# Editing a minibinder against an AraC effector-binding domain

The target is an AraC effector-binding domain-containing protein from Methylobacterium.

Target sequence: MPDSAVSGIGEPEIVLVSPCVTAVEWGETTFAAIPRFQREARARVDAALAAQGVGKAGPEITFSLPPTGERIRIAAGAIIAGGFRATGGVTLQEIPGGRAAHLRLAGPYAHLPQAWRVLADWVVEHGHAPVGLNWETYGDPSVPVTDLYALLAAR

Starting binder: NEEKKKEIKKEIEKYEKKLDELIKEAQEIYENSGDDPNLDYMALASGSMVLYIKIAELKYEYKQLN

Co-folded model of the target and the binder:
């Protein structure tokens, strides 16, 4: 019997992320409405990319910003190489580059909340200051691997 | 500083409560959907990203006041 190819929640680390460009739809939503937002936004992003003949150059991605009261701001989309012109609600979002806290989850998406807890606790424990921009990138759904990032203050 | 620390602690507790509710909802969806996650579950779980990092930000601020 093969062991799972997924090793579970990885070890937190600091990485230097390189700038790259994504096509996303930003939204302000409630926690309960996140699944509907994600589904609809990703469909609109996919349609906008197809309409312009722009291919994805990397994984699907979700961004978040700090909550505003009872609402949250998130974006859904994918990494692209460029050449996309903002249209409708679909815009460009850059991963800005710089220091980020990183953790890889090699396992079921059910473990994502615990993975974020591990990363967030580690950030606090090691005295790092989150900026507020965070993101997840997703691997092939048949072999779920998720990379978690929280942008950190310089220095 | 004492008033600001109390306010931060209150805000952390608020977000911890919201997080507990989110995790329970996500767990119920996962258990009722069988073994395979789907995009809707993955999307719901991303809400924990928002809450855990906001709590970390608040804990960092709290530590700076000590």
């Amino acid at each position: 019997m093969p062991d799972s190819a997924v090793s579970g929640i990885g070890e937190p680390e600091i990485v230097l992320v390189s700038p790259c460009v994504t096509a996303v739809e930003w939204g302000e939503t409630t926690f309960a409405a996140i699944p509907r937002f994600q589904r609809e936004a990703r469909a609109r992003v996919d349609a906008a990319l197809a309409a312009q003949g722009v291919g994805k150059a990397g994984p699907e991605i979700t961004f978040s910003l700090p909550p505003t009261g009872e609402r949250i701001r998130i974006a859904a989309g994918a990494i692209i190489a460029g050449g996309f012109r903002a249209t409708g609600g679909v815009t460009l979002q850059e991963i800005p580059g710089g220091r980020a806290a990183h953790l890889r989850l090699a396992g079921p998406y059910a473990h994502l909340p615990q993975a974020w807890r591990v990363l967030a606790d580690w950030v606090v424990e090691h005295g790092h200051a989150p900026v507020g921009l965070n993101w997840e990138t997703y691997g092939d759904p048949s072999v779920p691997v998720t990379d978690l990032y929280a942008l950190l203050a310089a220095r | 500083n004492e008033e600001k620390k109390k306010e931060i602690k209150k805000e952390i507790e608020k977000y911890e409560k919201k997080l507990d509710e989110l995790i329970k909802e996500a767990q119920e969806i996962y258990e009722n959907s069988g073994d395979d996650p789907n995009l809707d579950y993955m999307a719901l779980a991303s809400g924990s990203m928002v809450l855990y990092i906001k709590i970390a930000e608040l804990k960092y601020e709290y530590k700076q006041l000590n």

Nothing here is measured in a laboratory: all structures and effects on binding are computed predictions.

## Step 1: Tyr41→Trp and Met49→Phe

Problem: On the binder's second helix, Tyr41 touches target Tyr109 and Ala110, while Met49 nestles among target Thr62, Ser64, Trp116, Asn134, Trp135 and Glu136. With the starting design as the baseline, how do Tyr41→Trp and Met49→Phe fare?

Solution: The pair scores far below the baseline. The binder shifts, taking Trp41 to target Pro35 and Phe49 to target Phe31, Pro113 and Trp116. A rigid ring may not fit where flexible methionine does, though either edit could be responsible.

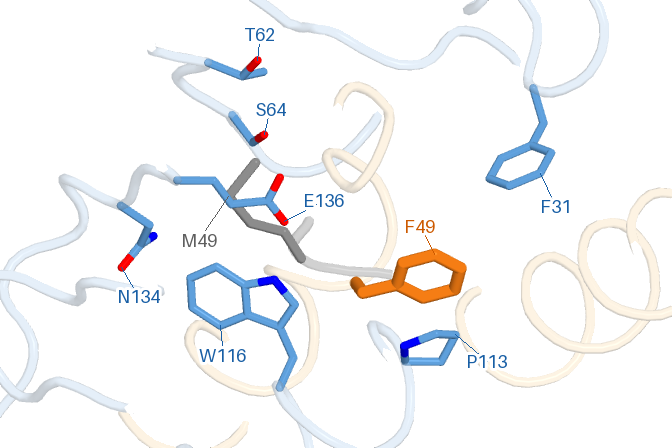
Met49→Phe near target Phe31, Trp116 and Asn134, with the old side chain gray, the new one orange and target residues blue. Each close-up shows one of several predicted models, with close polar atoms joined by dashes; only those that persist from model to model count as bonds in the text.

## Step 2: Ile53→Val and Ala56→Leu

Problem: Farther along that helix, Ile53 contacts target Trp116, Ala120, Asn134 and Ala150, and Ala56 grazes target Ala120, Val124 and Pro130. What follows from Ile53→Val with Ala56→Leu?

Solution: The edits are predicted to weaken binding greatly. Val53 keeps target Asn134 but otherwise faces Leu65 and Pro66, while Leu56 meets target Ala120, Val123 and Pro130. Moving bulk from position 53 to 56 probably changes how the helix sits.

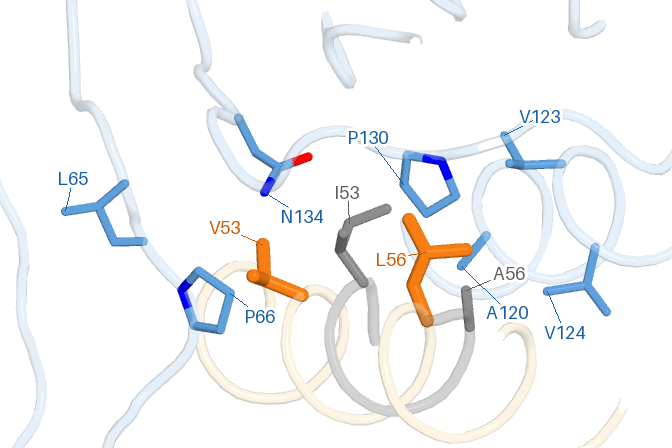
Ile53→Val and Ala56→Leu with target Leu65, Pro66, Ala120 and Pro130.

## Step 3: Tyr52→Gln and Ile53→Lys

Problem: Binder Tyr52 lies against target Pro113, Trp116 and Arg117, beside the largely nonpolar site of binder Ile53. How do the polar edits Tyr52→Gln and Ile53→Lys rank?

Solution: They rank far lower. Gln52 trades target Pro113 for Ala120, and Lys53 leaves target Trp116 to hydrogen-bond with the backbone of Val131 and Gly132. These bonds apparently cannot replace the lost nonpolar packing.

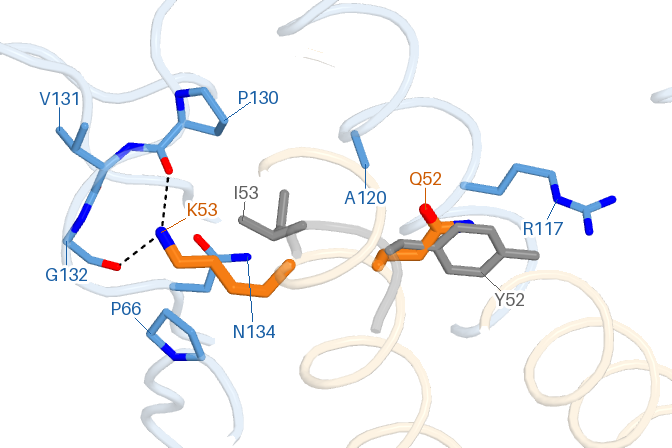
Tyr52→Gln and Ile53→Lys with target Arg117, Ala120, Val131 and Gly132.

## Step 4: Ile23→Val and Tyr52→Asp

Problem: Ile23, on the binder's first helix, shares target Pro113 with binder Tyr52. What do Ile23→Val and Tyr52→Asp do?

Solution: The design scores below the baseline. Val23 still reaches target Pro113; Asp52 loses it but forms a salt bridge with target Arg117. A charge pair seems a poor substitute for tyrosine's broad ring.

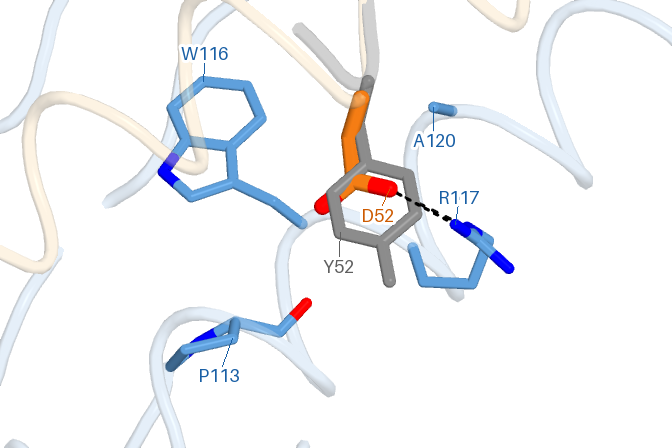
Tyr52→Asp beside target Pro113, Trp116 and Arg117.

## Step 5: Lys18→Ile and Tyr52→Ile

Problem: Lys18, on the first helix, forms a salt bridge with target Glu70, and Tyr52 spans target Pro113, Trp116 and Arg117. How do Lys18→Ile and Tyr52→Ile compare?

Solution: This variant ranks much lower. Ile18 turns to target Phe31, Ile52 misses target Arg117, and binder Ile53 loses target Ala120 and Ala150. Hydrophobicity alone may be insufficient at position 52 without tyrosine's shape.

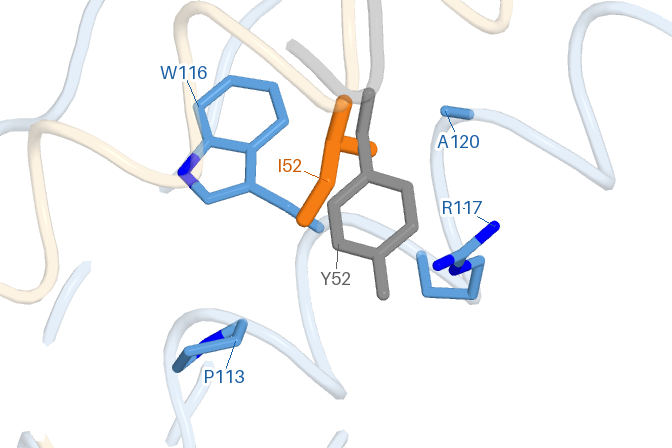
Tyr52→Ile beside target Pro113, Trp116 and Arg117.

## Step 6: Lys18→Glu and Val50→Pro

Problem: Lys18→Glu reverses the charge facing target Glu70, and Val50→Pro replaces a second-helix residue touching target Pro67 and Ile72. What is the effect?

Solution: The design scores about level, and the baseline stays. Glu18 rests against target Phe31, while Pro50 touches target Ser64 and Ile72. The salt bridge looks dispensable, and proline appears tolerated here despite its tendency to disrupt helices.

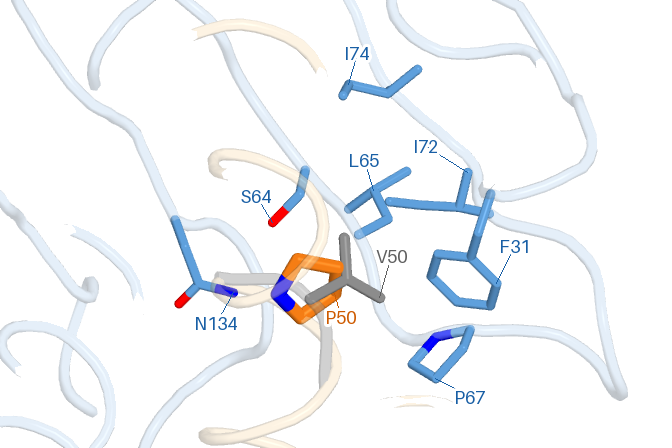
Val50→Pro among target Ser64, Pro67 and Ile72.

## Step 7: Met49→Trp and Ala56→Phe

Problem: Binder Met49 fills the pocket between the target's strands and its Trp116, whereas binder Ala56 only skims the surface near target Pro130. What happens with Met49→Trp and Ala56→Phe?

Solution: The result falls far below the baseline. The binder cannot be placed reliably, so its new contacts are unknown. Crowding by the large rings is plausible but unconfirmed.

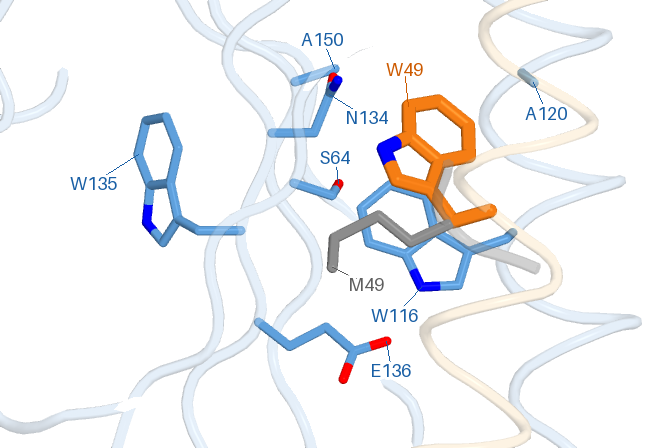
Met49→Trp with target Ser64, Trp116, Asn134 and Glu136.

## Step 8: Gly47→Tyr and Ile53→Ala

Problem: Gly47, on the second helix, brushes target Phe31 and Ile34, and Ile53 reaches into the site around target Trp116. Where do Gly47→Tyr and Ile53→Ala rank?

Solution: They rank lower. Tyr47 contacts target Phe31 and Ile72, but Ala53 retains only a faint contact with target Asn134, and binder Asp40 loses its salt bridge to target Arg39. The added ring probably cannot offset these losses and may cause some.

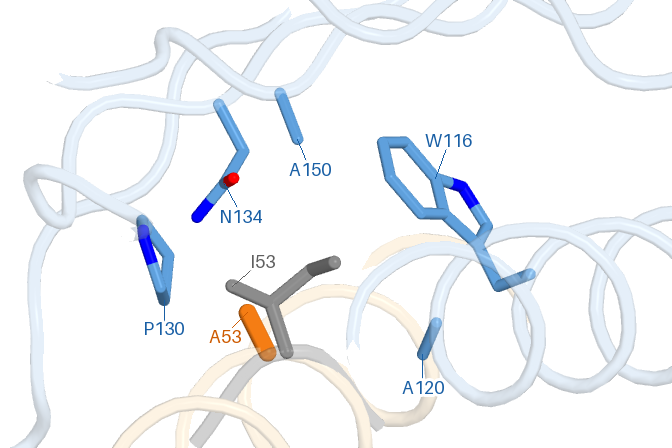
Ile53→Ala among target Trp116, Ala120, Asn134 and Ala150.

## Step 9: Lys18→Ser and Glu57→Asp

Problem: Binder Lys18 pairs with target Glu70, while Glu57, on the second helix, scarcely reaches target Pro130. What comes of shortening both through Lys18→Ser and Glu57→Asp?

Solution: The pair is predicted to weaken binding. Ser18 has no lasting partner, Asp57 remains marginal, and target Ala150 and Val124 lose binder Ile53 and Lys63, respectively. Step 6 tolerates those same losses, so the contacts leave this result unexplained.

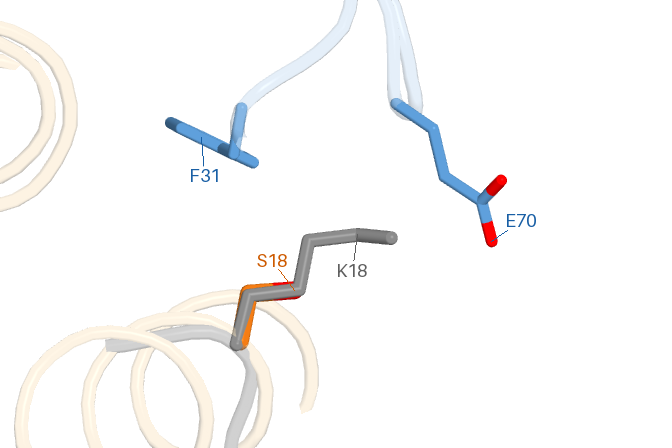
Lys18→Ser near target Phe31 and Glu70.

## Step 10: Leu44→Tyr and Tyr52→Trp

Problem: On the second helix, Leu44 leans on target Pro35, and Tyr52 covers target Pro113, Trp116 and Arg117. How do the enlargements Leu44→Tyr and Tyr52→Trp fare?

Solution: They score far below the baseline. Tyr44 keeps target Pro35, and Trp52 hydrogen-bonds to the backbone of target Pro113, yet binder Ile53, Tyr60 and Lys63 all shed contacts. The extra bulk may displace the end of the helix.

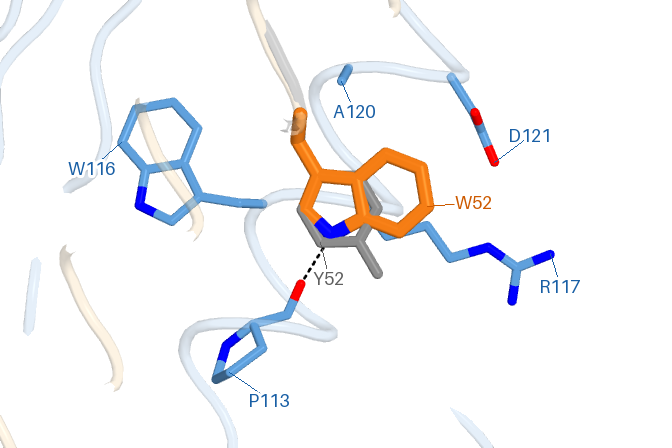
Tyr52→Trp beside target Pro113, Trp116 and Arg117.

## Step 11: Ser48→Trp and Tyr52→Ile

Problem: Binder Ser48 and Tyr52, a helical turn apart, both touch target Pro113. What is expected of Ser48→Trp with Tyr52→Ile?

Solution: Together they are predicted to weaken binding sharply. Trp48 spans target Phe31 and Pro113, which lose binder Leu51 and Ala45, respectively, and Ile52 again misses target Arg117. Tryptophan may crowd out its neighbours, although Tyr52→Ile also accompanies the large drop in step 5.

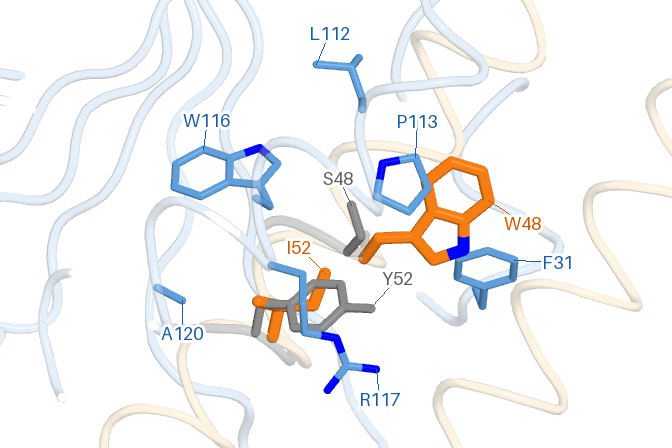
Ser48→Trp and Tyr52→Ile with target Phe31, Pro113, Trp116 and Arg117.

## Step 12: Leu44→Arg and Ala45→Leu

Problem: Binder Leu44 touches target Pro35, and its neighbour Ala45 tucks against target Leu112 and Pro113. How do Leu44→Arg and Ala45→Leu compare?

Solution: The variant ranks lower. Arg44 holds on to target Pro35, Leu45 swaps target Leu112 for Tyr109, and binder Ile53 loses target Ala120 and Ala150. A small residue at 45 may let the helix sit closer.

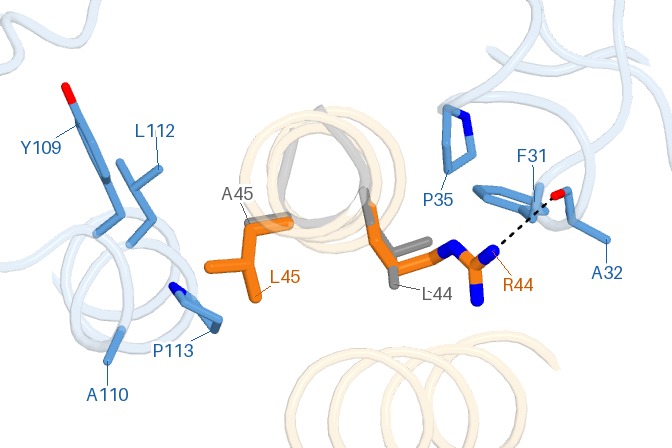
Leu44→Arg and Ala45→Leu with target Pro35, Tyr109, Leu112 and Pro113.

## Step 13: Asp40→Pro and Ala45→Arg

Problem: Early in the second helix, Asp40 touches target Pro35 and pairs with target Arg39; Ala45 faces target Leu112 and Pro113. What do Asp40→Pro and Ala45→Arg bring?

Solution: The design scores far below the baseline. Pro40 makes no stable contact, and Arg45 reaches target Tyr109, Leu112 and Tyr138, close to the target's Arg42. The lost salt bridge, crowding and charge repulsion could each contribute.

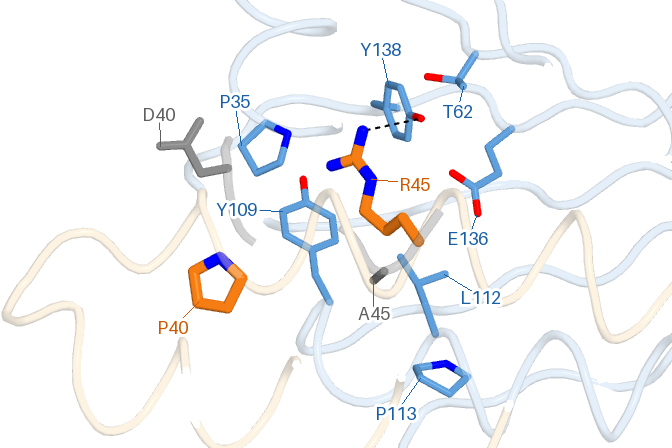
Asp40→Pro and Ala45→Arg with target Pro35, Tyr109, Leu112 and Tyr138.

## Step 14: Ser48→Thr and Ile53→Met

Problem: Binder Ser48 meets target Pro113, and binder Ile53 sits among target Trp116, Ala120, Asn134 and Ala150. Where do Ser48→Thr and Ile53→Met rank?

Solution: They rank higher, and both enter the baseline. Thr48 keeps target Pro113, while Met53 retains isoleucine's partners and adds target Pro130, which binder Tyr60 now touches too. A flexible chain at 53 and an extra methyl at 48 plausibly fill space without disturbing the fit, but their shares cannot be separated.

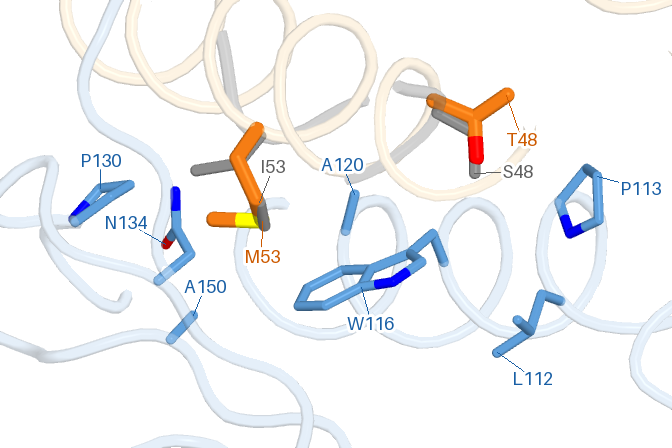
Ser48→Thr and Ile53→Met with target Pro113, Trp116, Pro130 and Ala150.

## Step 15: Ala56→Ile and Glu57→Asp

Problem: Binder Ala56 lightly contacts target Ala120, Val124 and Pro130, and binder Glu57 grazes target Pro66 and Pro130. What follows from Ala56→Ile and Glu57→Asp?

Solution: The pair scores far below the new baseline. Ile56 presses against target Ala120, Val123, Val124 and Pro130, while Asp57 stays peripheral. The added contacts do not explain the drop; tight space at 56 or aspartate's poor helix-forming tendency might.

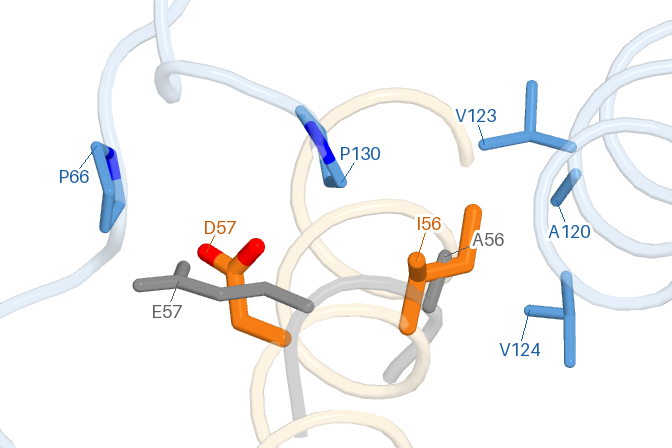
Ala56→Ile and Glu57→Asp with target Pro66, Ala120, Val124 and Pro130.

## Step 16: Asp40→Thr and Ala56→Trp

Problem: Binder Asp40 forms a salt bridge with target Arg39, and binder Ala56 just reaches the patch around target Val124. How do Asp40→Thr and Ala56→Trp fare?

Solution: They rank much lower. Trp56 spreads across target Val123, Val124, Pro130, Ala150 and Leu152 and hydrogen-bonds to the backbone of target His128. However, Thr40 disengages, and binder Tyr41, Leu44 and Ala45 lose interactions. Bulk at one end of the helix and a missing salt bridge at the other may unseat it.

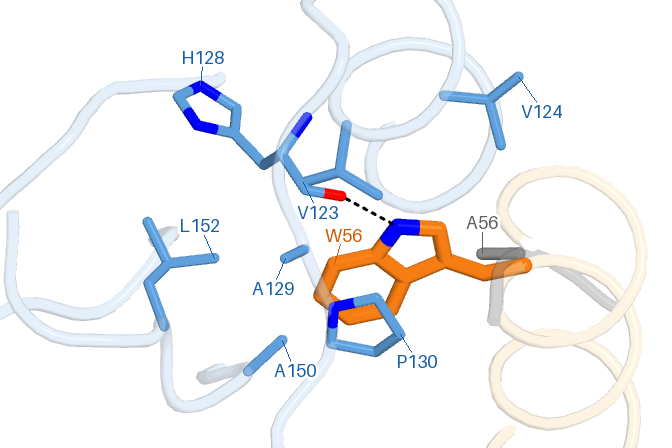
Ala56→Trp among target Val123, Val124, His128 and Pro130.

## Step 17: Met42→Arg and Lys63→Leu

Problem: Binder Met42 lies against target Tyr109 and Tyr138. Lys63, late in the same helix, touches target Val124 and hydrogen-bonds to its backbone. What do Met42→Arg and Lys63→Leu do?

Solution: They are predicted to strengthen binding, and both join the baseline. Binder Arg42 keeps the tyrosine contacts and adds a hydrogen bond to target Tyr109, despite the like charge of the target's own Arg42 nearby. Leu63 only brushes target Val124. The new bond may outweigh the repulsion, though leucine could also help by favoring the helix.

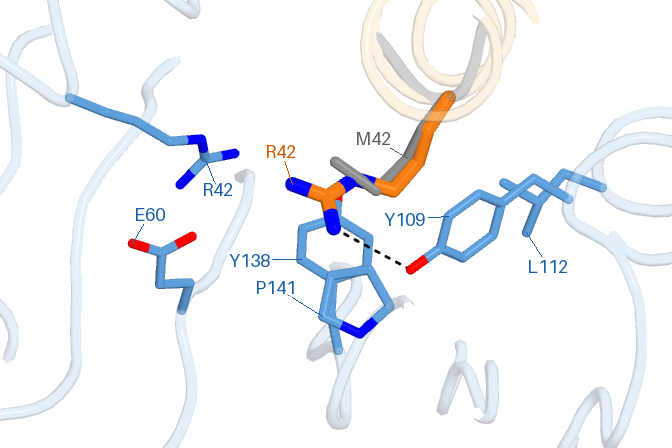
Binder Met42→Arg beside target Arg42, Tyr109 and Tyr138.

## Step 18: Lys18→Met and Lys54→Phe

Problem: Binder Lys18 pairs with target Glu70, and Lys54, on the second helix, touches target Pro67. What is the effect of Lys18→Met and Lys54→Phe?

Solution: Predicted binding is essentially unchanged, and neither edit is kept. Met18 contacts target Phe31 and Glu70, and Phe54 covers target Pro66 and Pro67. Extra nonpolar contact along this loop seems to add little, or merely to balance the lost salt bridge.

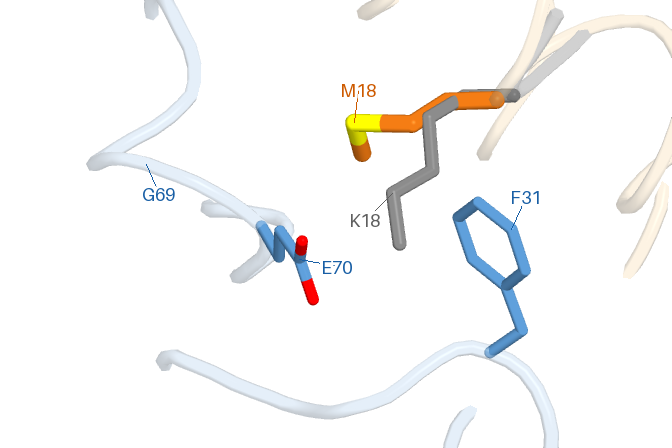
Lys18→Met near target Phe31, Gly69 and Glu70.

## Step 19: Arg42→Met and Thr48→Ser

Problem: Binder Arg42 engages target Tyr109 and Tyr138, and binder Thr48 touches target Pro113. How does restoring their starting residues, through Arg42→Met and Thr48→Ser, compare?

Solution: The design scores below the baseline, which stands. Both residues keep their packing partners, but the hydrogen bond to target Tyr109 disappears, and binder Leu22 and Asp40 lose target Phe31 and Pro35, respectively. This suggests that binder Arg42, Thr48 or both contribute.

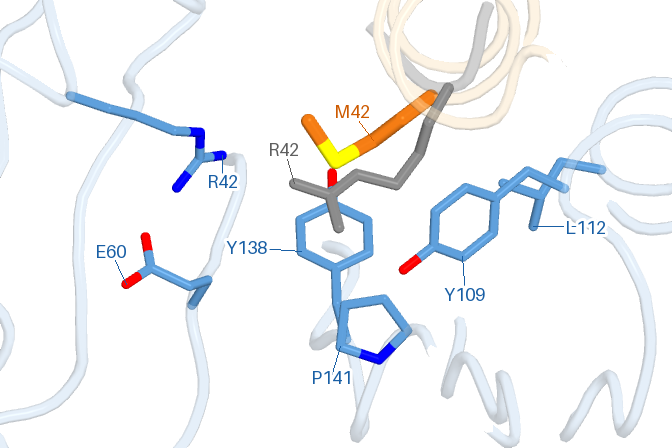
Binder Arg42→Met beside target Arg42, Tyr109 and Tyr138.

## The final design

The best design comes from step 17 and carries Met42→Arg, Ser48→Thr, Ile53→Met and Lys63→Leu. It ranks higher than the start, and its interface is predicted with confidence.

Final binder: NEEKKKEIKKEIEKYEKKLDELIKEAQEIYENSGDDPNLDYRALASGTMVLYMKIAELKYEYLQLN

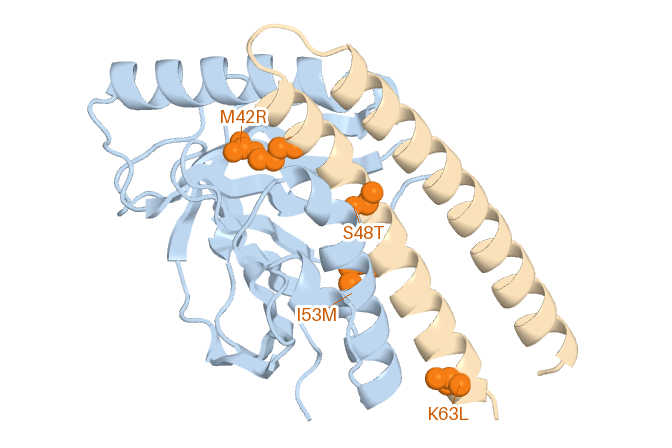
The whole final complex, with the target pale blue, the binder pale orange and side chains that differ from the start as orange spheres.

## What this target wants from a binder

The predictions favor a closely seated second helix carrying most of the interface. Because every step pairs its edits, preferences at single positions remain inferences.

At the centre, they favor flexible, nonpolar methionines at binder positions 49 and 53, between target Trp116 and the strands, with tyrosine at 52 across target Pro113, Trp116 and Arg117. Earlier in the helix, they favor aspartate at 40 for target Arg39, arginine at 42 for target Tyr109 and Tyr138, and compact alanine at 45 and threonine at 48 against target Pro113. Binder positions 18, 50 and 54 appear more tolerant, and the hydrogen bond from 63 seems dispensable.

The changes to avoid, by these predictions, are aromatic rings at 49, shorter or charged residues at 53, replacement of tyrosine at 52 or aspartate at 40, and bulky side chains at 45, 48 or 56. New contacts seem most useful when they leave the central packing in place.